# Designing a minibinder against a Bacillales glycosyl transferase

The target is a family 2 glycosyl transferase from Bacillales, possibly a single domain of it.

Target sequence: MLPKVSIIIPFYNDPYVDQAIVSALYQTYPNVEIIVVDDGSTKHQDVIAPYRSRIIYLGKANGGTGSALNYGIKMATGKYVA

Starting binder sequence: MSREFRLFDKDTGNLLVFIEDGTVIAVNSEDPDFPPSIRVEKKDGRFSLILTDKDGKEYTLPVYV

Folding the sequences together gives this model.
Amino acid sequence: MLPKVSIIIPFYNDPYVDQAIVSALYQTYPNVEIIVVDDGSTKHQDVIAPYRSRIIYLGKANGGTGSALNYGIKMATGKYVA
Amino acid sequence: MSREFRLFDKDTGNLLVFIEDGTVIAVNSEDPDFPPSIRVEKKDGRFSLILTDKDGKEYTLPVYV
Repeated sequence: MLPKVSIIIPFYNDPYVDQAIVSALYQTYPNVEIIVVDDGSTKHQDVIAPYRSRIIYLGKANGGTGSALNYGIKMATGKYVA
Repeated sequence: MSREFRLFDKDTGNLLVFIEDGTVIAVNSEDPDFPPSIRVEKKDGRFSLILTDKDGKEYTLPVYV
């Protein structure tokens, strides 16, 4: 059994976040969870909609990239985190 | 502006891969709980992690640095 890897993607009003998600989806490792942490975005959330069934989407009040990463790490279930 | 990528063991805090500003700082392929080896490959200016299991099967994880 391969250990789970959690990939944390912080998101704040980024119209290109789908590119980061697609990059995380383009891997051959079979046991991955992708966690997108919405750091209080007010626009561009619709960019994520096509990927919602393939990611874990978490929302939080805006606190900056470090706080979004910390929140994602806290919620991660993987043995390894990236 | 610093760009970094880290892969770490959540239970122990052991750092397995650290890449900062286009430089591979650390690769620890000896984590006893991870697949037998991990290496970093750079192709066309992009980094990928190559994971090899005990049977020699290779897997790729993307790197965003």

All structures and binding outcomes here are computed predictions, with no affinity measurements behind them.

## The surface around target Thr28 and Tyr29

What does p.Pro36Phe + p.Thr60Ser do for the starting binder?

Result: The pair is predicted to be helpful and becomes the baseline, the design to beat. Binder Pro36 has no steady contact, whereas phenylalanine lays its ring against target Leu2, Pro3 and Tyr29. Binder Ser60 keeps threonine's backbone bonds to target Thr28, adds side-chain hydrogen bonds to it, and pairs with the backbone of target Tyr29. Either replacement could supply the gain.

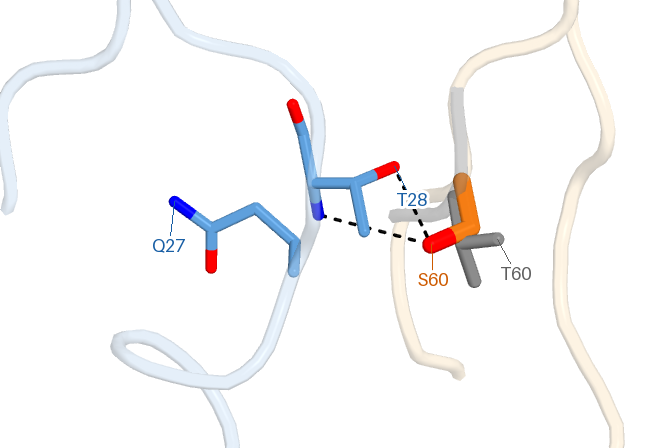
Binder p.Thr60Ser beside target Gln27 and Thr28, with the old side chain gray, the new one orange and target residues blue. Throughout, dashed lines are the polar contacts of just the one model drawn; some don't hold up in repeat predictions, and the text doesn't count them.

How does p.Pro62His fare, farther along the same strand?

Result: It is predicted to be harmless, with no gain, so the baseline stays. Proline rests against target Ser23, Ala24 and Gln27. Histidine hydrogen-bonds to Ser23 and, through its backbone, to Gln27, but leaves Ala24. Polar contacts seem to offset lost packing.

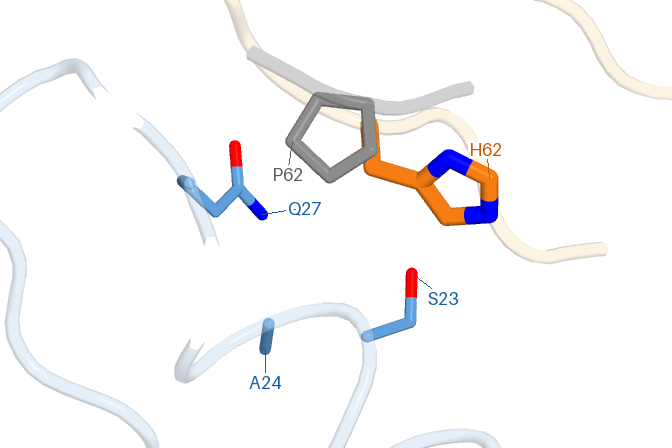
Binder p.Pro62His with target Ser23, Ala24 and Gln27.

## The loop at target Tyr80 and the binder's tail

What follows from p.Asp33Leu + p.Phe34Tyr?

Result: This step is predicted to be harmful and is dropped. Leucine loses binder Asp33's salt bridge with target Lys79 and its backbone bond to target Tyr80. Binder Tyr34 still touches Tyr80 but also loses a backbone bond, while binder Phe36 leaves target Leu2 and Tyr29. The whole loop may sit less well.

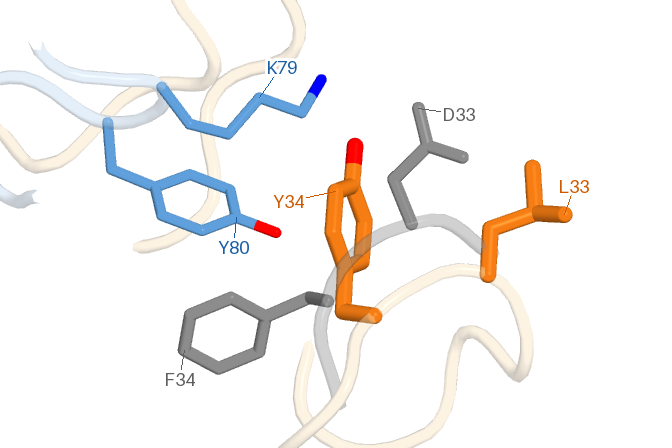
Binder p.Asp33Leu + p.Phe34Tyr with target Lys79 and Tyr80.

And p.Tyr64Leu, in the binder's tail?

Result: This replacement is predicted to be helpful, giving a new baseline. Tyrosine only grazes target Ser23, while leucine settles against target Ile9. A compact, branched hydrocarbon probably fits this nonpolar spot better than a large ring with a hydroxyl.

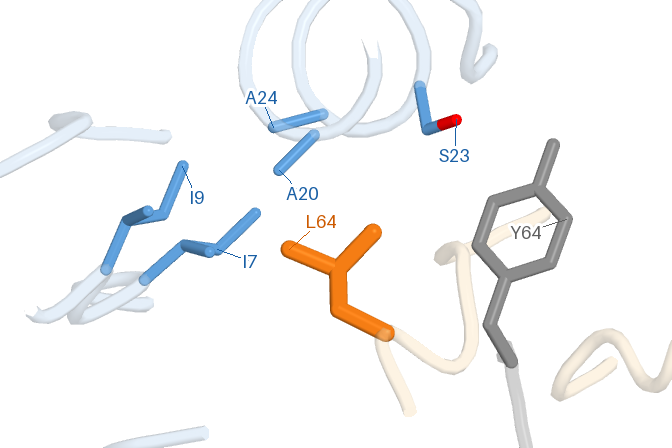
Binder p.Tyr64Leu among target Ile7, Ile9, Ala20, Ser23 and Ala24.

## Strand 1 and the surrounding loops

What happens with p.Phe8Asp + p.Leu64Tyr?

Result: The pair is predicted to be very harmful and is discarded; no reliable binding pose emerges. In the baseline, binder Phe8 covers target Ile73 and Val81, and binder Leu64 meets target Ile9. Earlier designs dock with Tyr64, so Asp8 is the likelier cause, placing a charge against a hydrophobic surface.

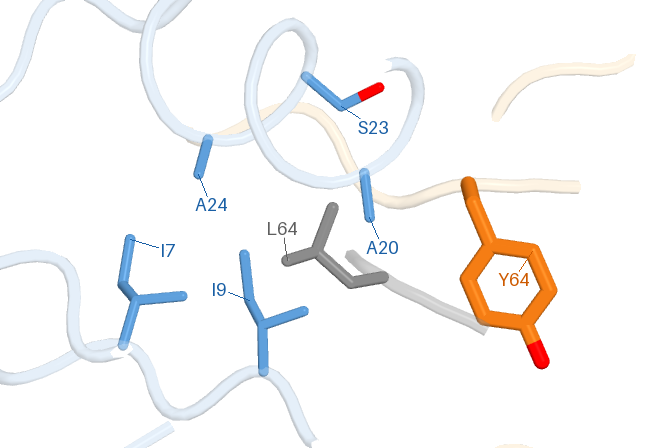
Binder p.Leu64Tyr, laid onto the earlier pose, near target Ile7, Ile9, Ala20, Ser23 and Ala24.

How does the interface respond to p.Leu7Gln + p.Phe36His?

Result: Severe harm is predicted, and the baseline stands. Binder Leu7 normally touches target Ala82, and binder Phe36 covers target Leu2, Pro3 and Tyr29. The variant cannot be placed with confidence. Both new side chains are more polar, which plausibly suits these surfaces poorly, but their effects cannot be separated.

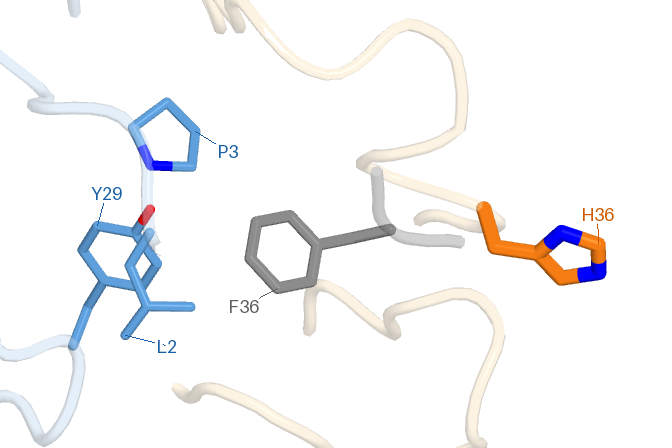
Binder p.Phe36His, laid onto the earlier pose, near target Leu2, Pro3 and Tyr29.

Does p.Asp55Asn make a difference?

Result: It is predicted to be harmless but no better, and is not kept. Neither side chain at this binder loop position holds a contact with the target, so removing the charge presumably matters little.

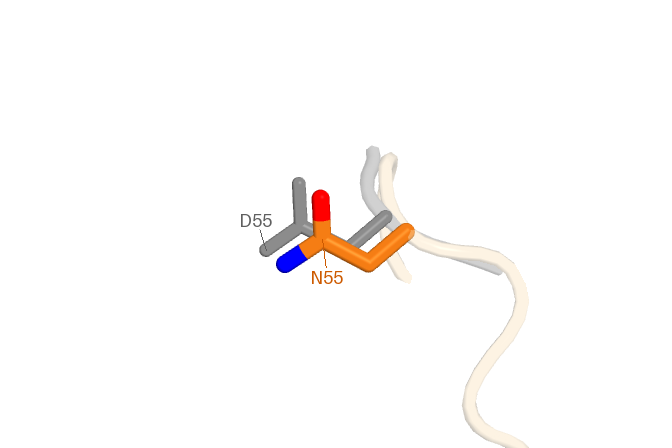
Binder p.Asp55Asn, with no target residue near enough to draw.

What about p.Asp31Tyr + p.Phe36Trp?

Result: Together they are predicted to be harmful, so both are dropped. Binder Tyr31 leans on target Tyr80, which aspartate only brushes, and binder Trp36 keeps phenylalanine's partners. Binder Asp33, however, separates from target Lys79. The extra bulk may crowd the loop.

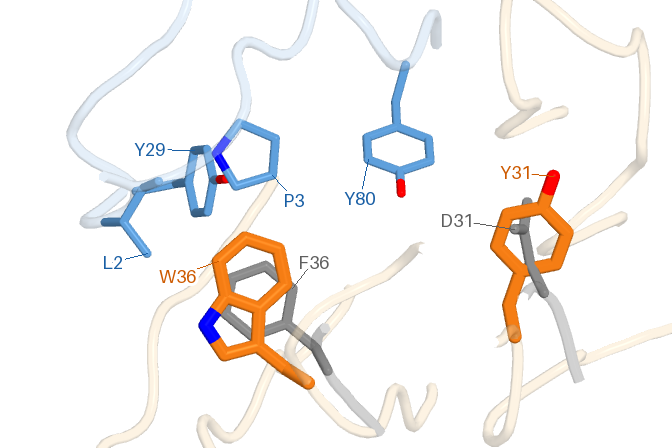
Binder p.Asp31Tyr + p.Phe36Trp with target Leu2, Pro3, Tyr29 and Tyr80.

## Around target Lys79

Where does p.Asp9Glu + p.Lys10Leu lead?

Result: This step is predicted to be strongly harmful, leaves no trustworthy pose and is rejected. In the baseline, binder Asp9 forms a salt bridge with target Lys79, while binder Lys10 bonds to that residue's backbone and lies against target Ala76 and Val81. Glutamate keeps the charge, so swapping slender lysine for branched leucine may be the greater disturbance, though neither is tested alone.

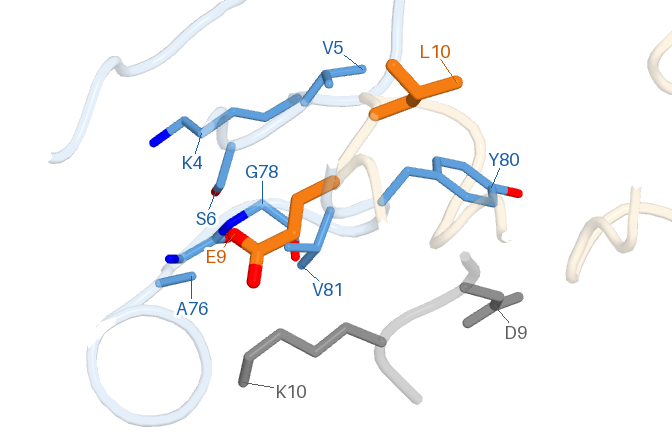
Binder p.Asp9Glu + p.Lys10Leu, laid onto the earlier pose, near target Ala76, Gly78, Tyr80 and Val81.

What is the effect of p.Asp9Arg + p.Val24Ile?

Result: The combination is predicted to be helpful and becomes the baseline. Binder Arg9 still packs against target Tyr80 but puts a like charge beside target Lys79, and binder residues 9 and 11 both lose their salt bridges to it. Binder Asp31 gains a hydrogen bond to Tyr80, while position 24 stays out of contact. These contacts do not readily explain the gain, but those two bridges appear dispensable.

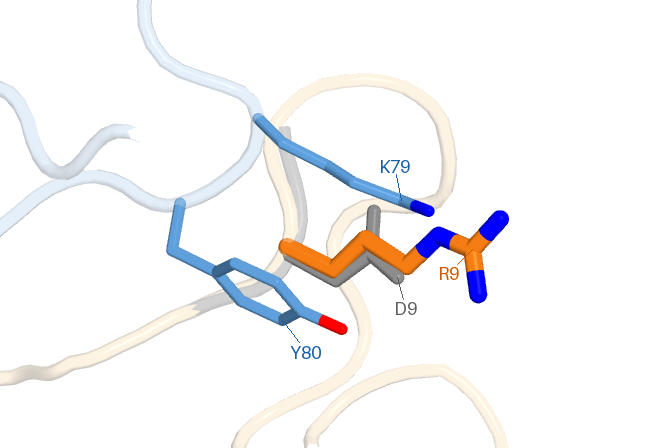
Binder p.Asp9Arg with target Lys79 and Tyr80.

## Across both ends of the interface

How does p.Asp33Phe + p.Phe36Met + p.Leu64Gln compare?

Result: The trio is predicted to be harmful and is set aside. Binder Phe33 gives up the salt bridge to target Lys79, and binder Met36 keeps target Leu2 and Tyr29 but not Pro3. Binder Gln64 trades packing on target Ile9 for a hydrogen bond to the backbone of target Ala20. Any of these could contribute.

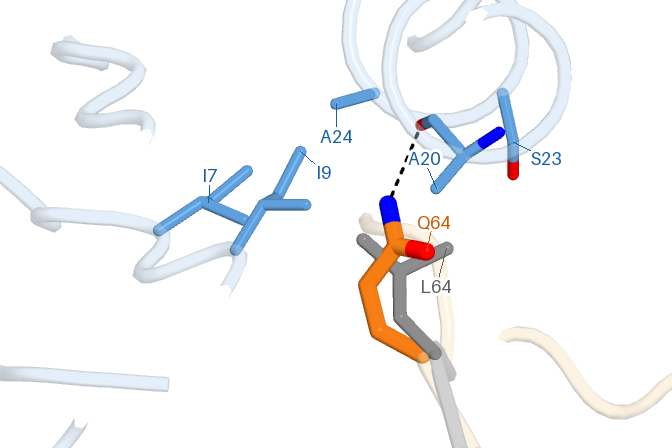
Binder p.Leu64Gln among target Ile7, Ile9, Ala20, Ser23 and Ala24.

What comes of p.Met1Gln + p.Phe8Ile + p.Val65Gln?

Result: All three carry forward, as the step is predicted to be helpful. The binder's two ends make no steady contact before or after. Binder Ile8 keeps the backbone bond to target Val81 but loses phenylalanine's packing on target Ile73 and Val81. Isoleucine's preference for strands might help, but the contacts leave the improvement unexplained.

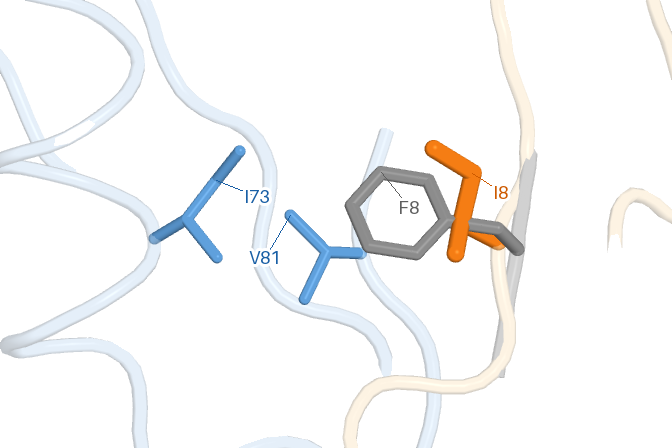
Binder p.Phe8Ile with target Ile73 and Val81.

Does p.Leu51Phe change anything?

Result: The replacement is predicted to be harmless without improving matters, so leucine stays. Both side chains meet target Tyr29. With the ring present, binder Leu61 loses Tyr29 and binder Pro62 loses target Ile7, suggesting that added size only rearranges the packing.

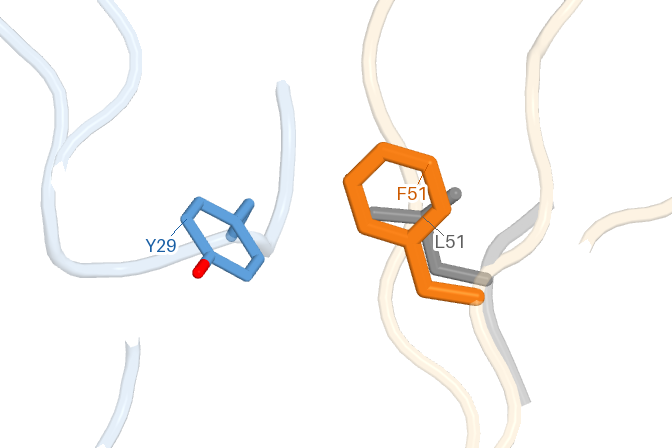
Binder p.Leu51Phe with target Tyr29.

And p.Ser60Lys + p.Leu64Phe?

Result: Harm is predicted, and neither is retained. Binder Lys60 loses serine's side-chain bonds to target Thr28 and the backbone pairing with target Tyr29. Binder Phe64 leaves target Ile9 for Ile7, Ala20, Ser23 and Ala24, while binder Leu61 and Pro62 shed contacts. The ring's wider reach may come at the strand's expense.

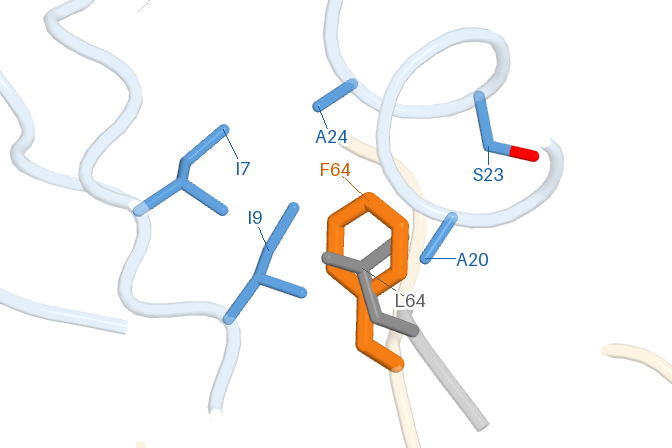
Binder p.Leu64Phe among target Ile7, Ile9, Ala20, Ser23 and Ala24.

What does p.Asp31Ser do?

Result: It is predicted to be essentially neutral, and the baseline is unchanged. Serine loses aspartate's hydrogen bond and packing with target Tyr80, and the salt bridge from binder Asp33 to target Lys79 disappears too. These contacts seem to contribute little, so losing that bridge may not explain the earlier setbacks.

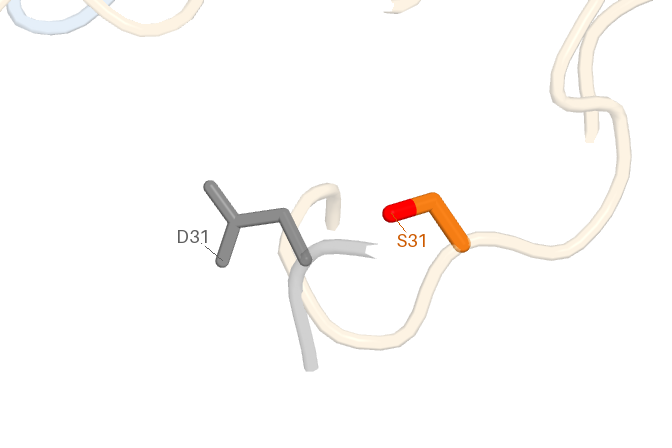
Binder p.Asp31Ser, with the old binder laid onto the new pose and no target residue near enough to draw.

## Binder strands 1, 3 and 6

How does p.Phe5Trp + p.Ile25Val turn out?

Result: This pair is predicted to be helpful and forms the new baseline. Binder Trp5 rests on target Ala82, as phenylalanine does, and binder position 25 remains out of contact. Binder Lys10 regains target Ala76, while binder Pro35 and Phe36 leave target Pro3. The larger ring may cover the small alanine better, though an effect of Val25 on the fold is also possible.

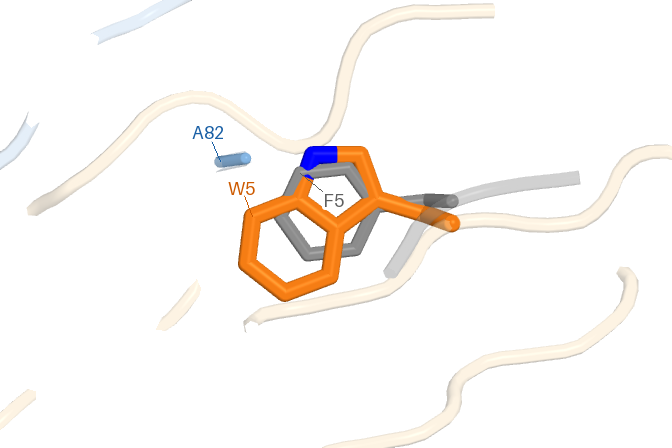
Binder p.Phe5Trp with target Ala82.

What if the binder takes p.Ile8Phe + p.Ser60Thr?

Result: Restoring these starting residues is predicted to be harmful, so the baseline holds. Binder Phe8 recovers its packing on target Ile73 and Val81. Binder Thr60 keeps several hydrogen bonds but lacks serine's bond to target Gln27 and its backbone-to-backbone bond with target Thr28. Regained packing does not guarantee a gain, although the responsible replacement is uncertain.

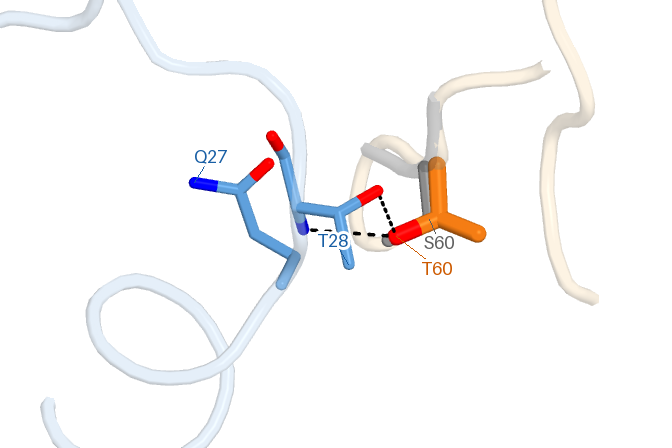
Binder p.Ser60Thr with target Gln27 and Thr28.

What is the outcome of p.Tyr59Phe?

Result: It is predicted to be harmless, with no advantage, and tyrosine stays. Either ring lies against target Leu2, Tyr29 and Pro30, so the hydroxyl appears unnecessary.

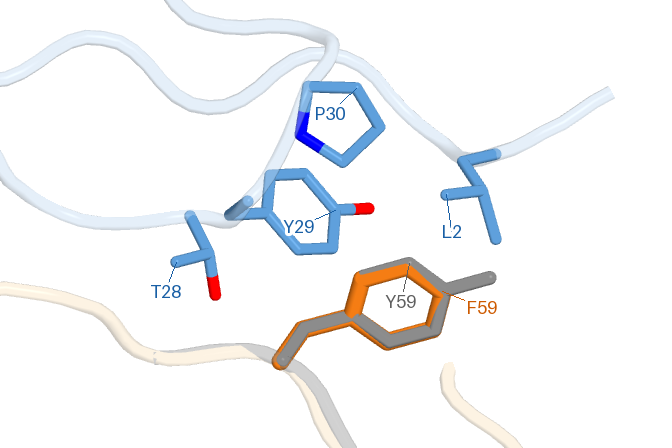
Binder p.Tyr59Phe with target Leu2, Thr28, Tyr29 and Pro30.

## What the target asks of a binder

The best design is the baseline reached with p.Phe5Trp + p.Ile25Val. It is predicted to bind far better than the start, with a confidently modelled interface.

Final binder sequence: QSREWRLIRKDTGNLLVFIEDGTIVAVNSEDPDFPFSIRVEKKDGRFSLILTDKDGKEYSLPVLQ

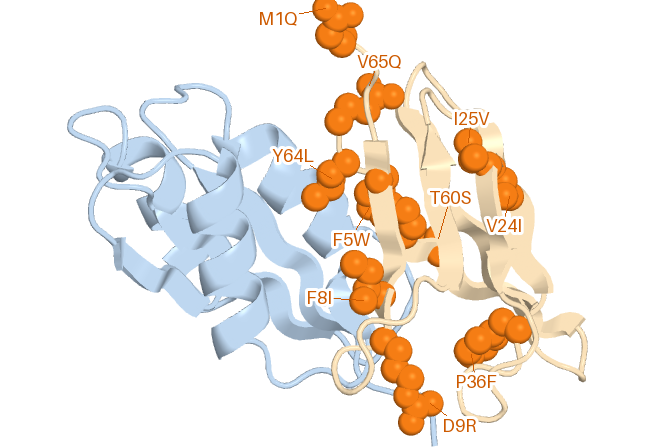
The whole final complex, with the target pale blue, the binder pale orange and side chains that differ from the start as orange spheres.

The predictions favor two backbone anchors: binder Ile8 and Lys10 pairing with target Val81 and Lys79, and binder Ser60 pairing with target Thr28 and Tyr29. Serine's small hydroxyl side chain also reaches target Gln27 and Thr28.

Around these anchors, they favor hydrophobic cover. Binder Trp5 and Leu7 lie over target Ala82, and binder Leu16 and Phe34 against target Tyr80. Binder Phe36, Leu51, Leu61 and an aromatic ring at 59 gather around target Tyr29. Binder Leu64, facing target Ile9 and Ala20, is the one gain traced to a single replacement. Binder positions 31, 51, 55, 59 and 62 tolerate some variation, and salt bridges to target Lys79 seem secondary.

The predictions argue against aspartate at binder position 8 and tyrosine at 64. More tentatively, since the evidence comes from combined replacements, they disfavor polar side chains at 7 and 36, hydrophobic ones at 33, leucine at 10 and anything larger than serine at 60.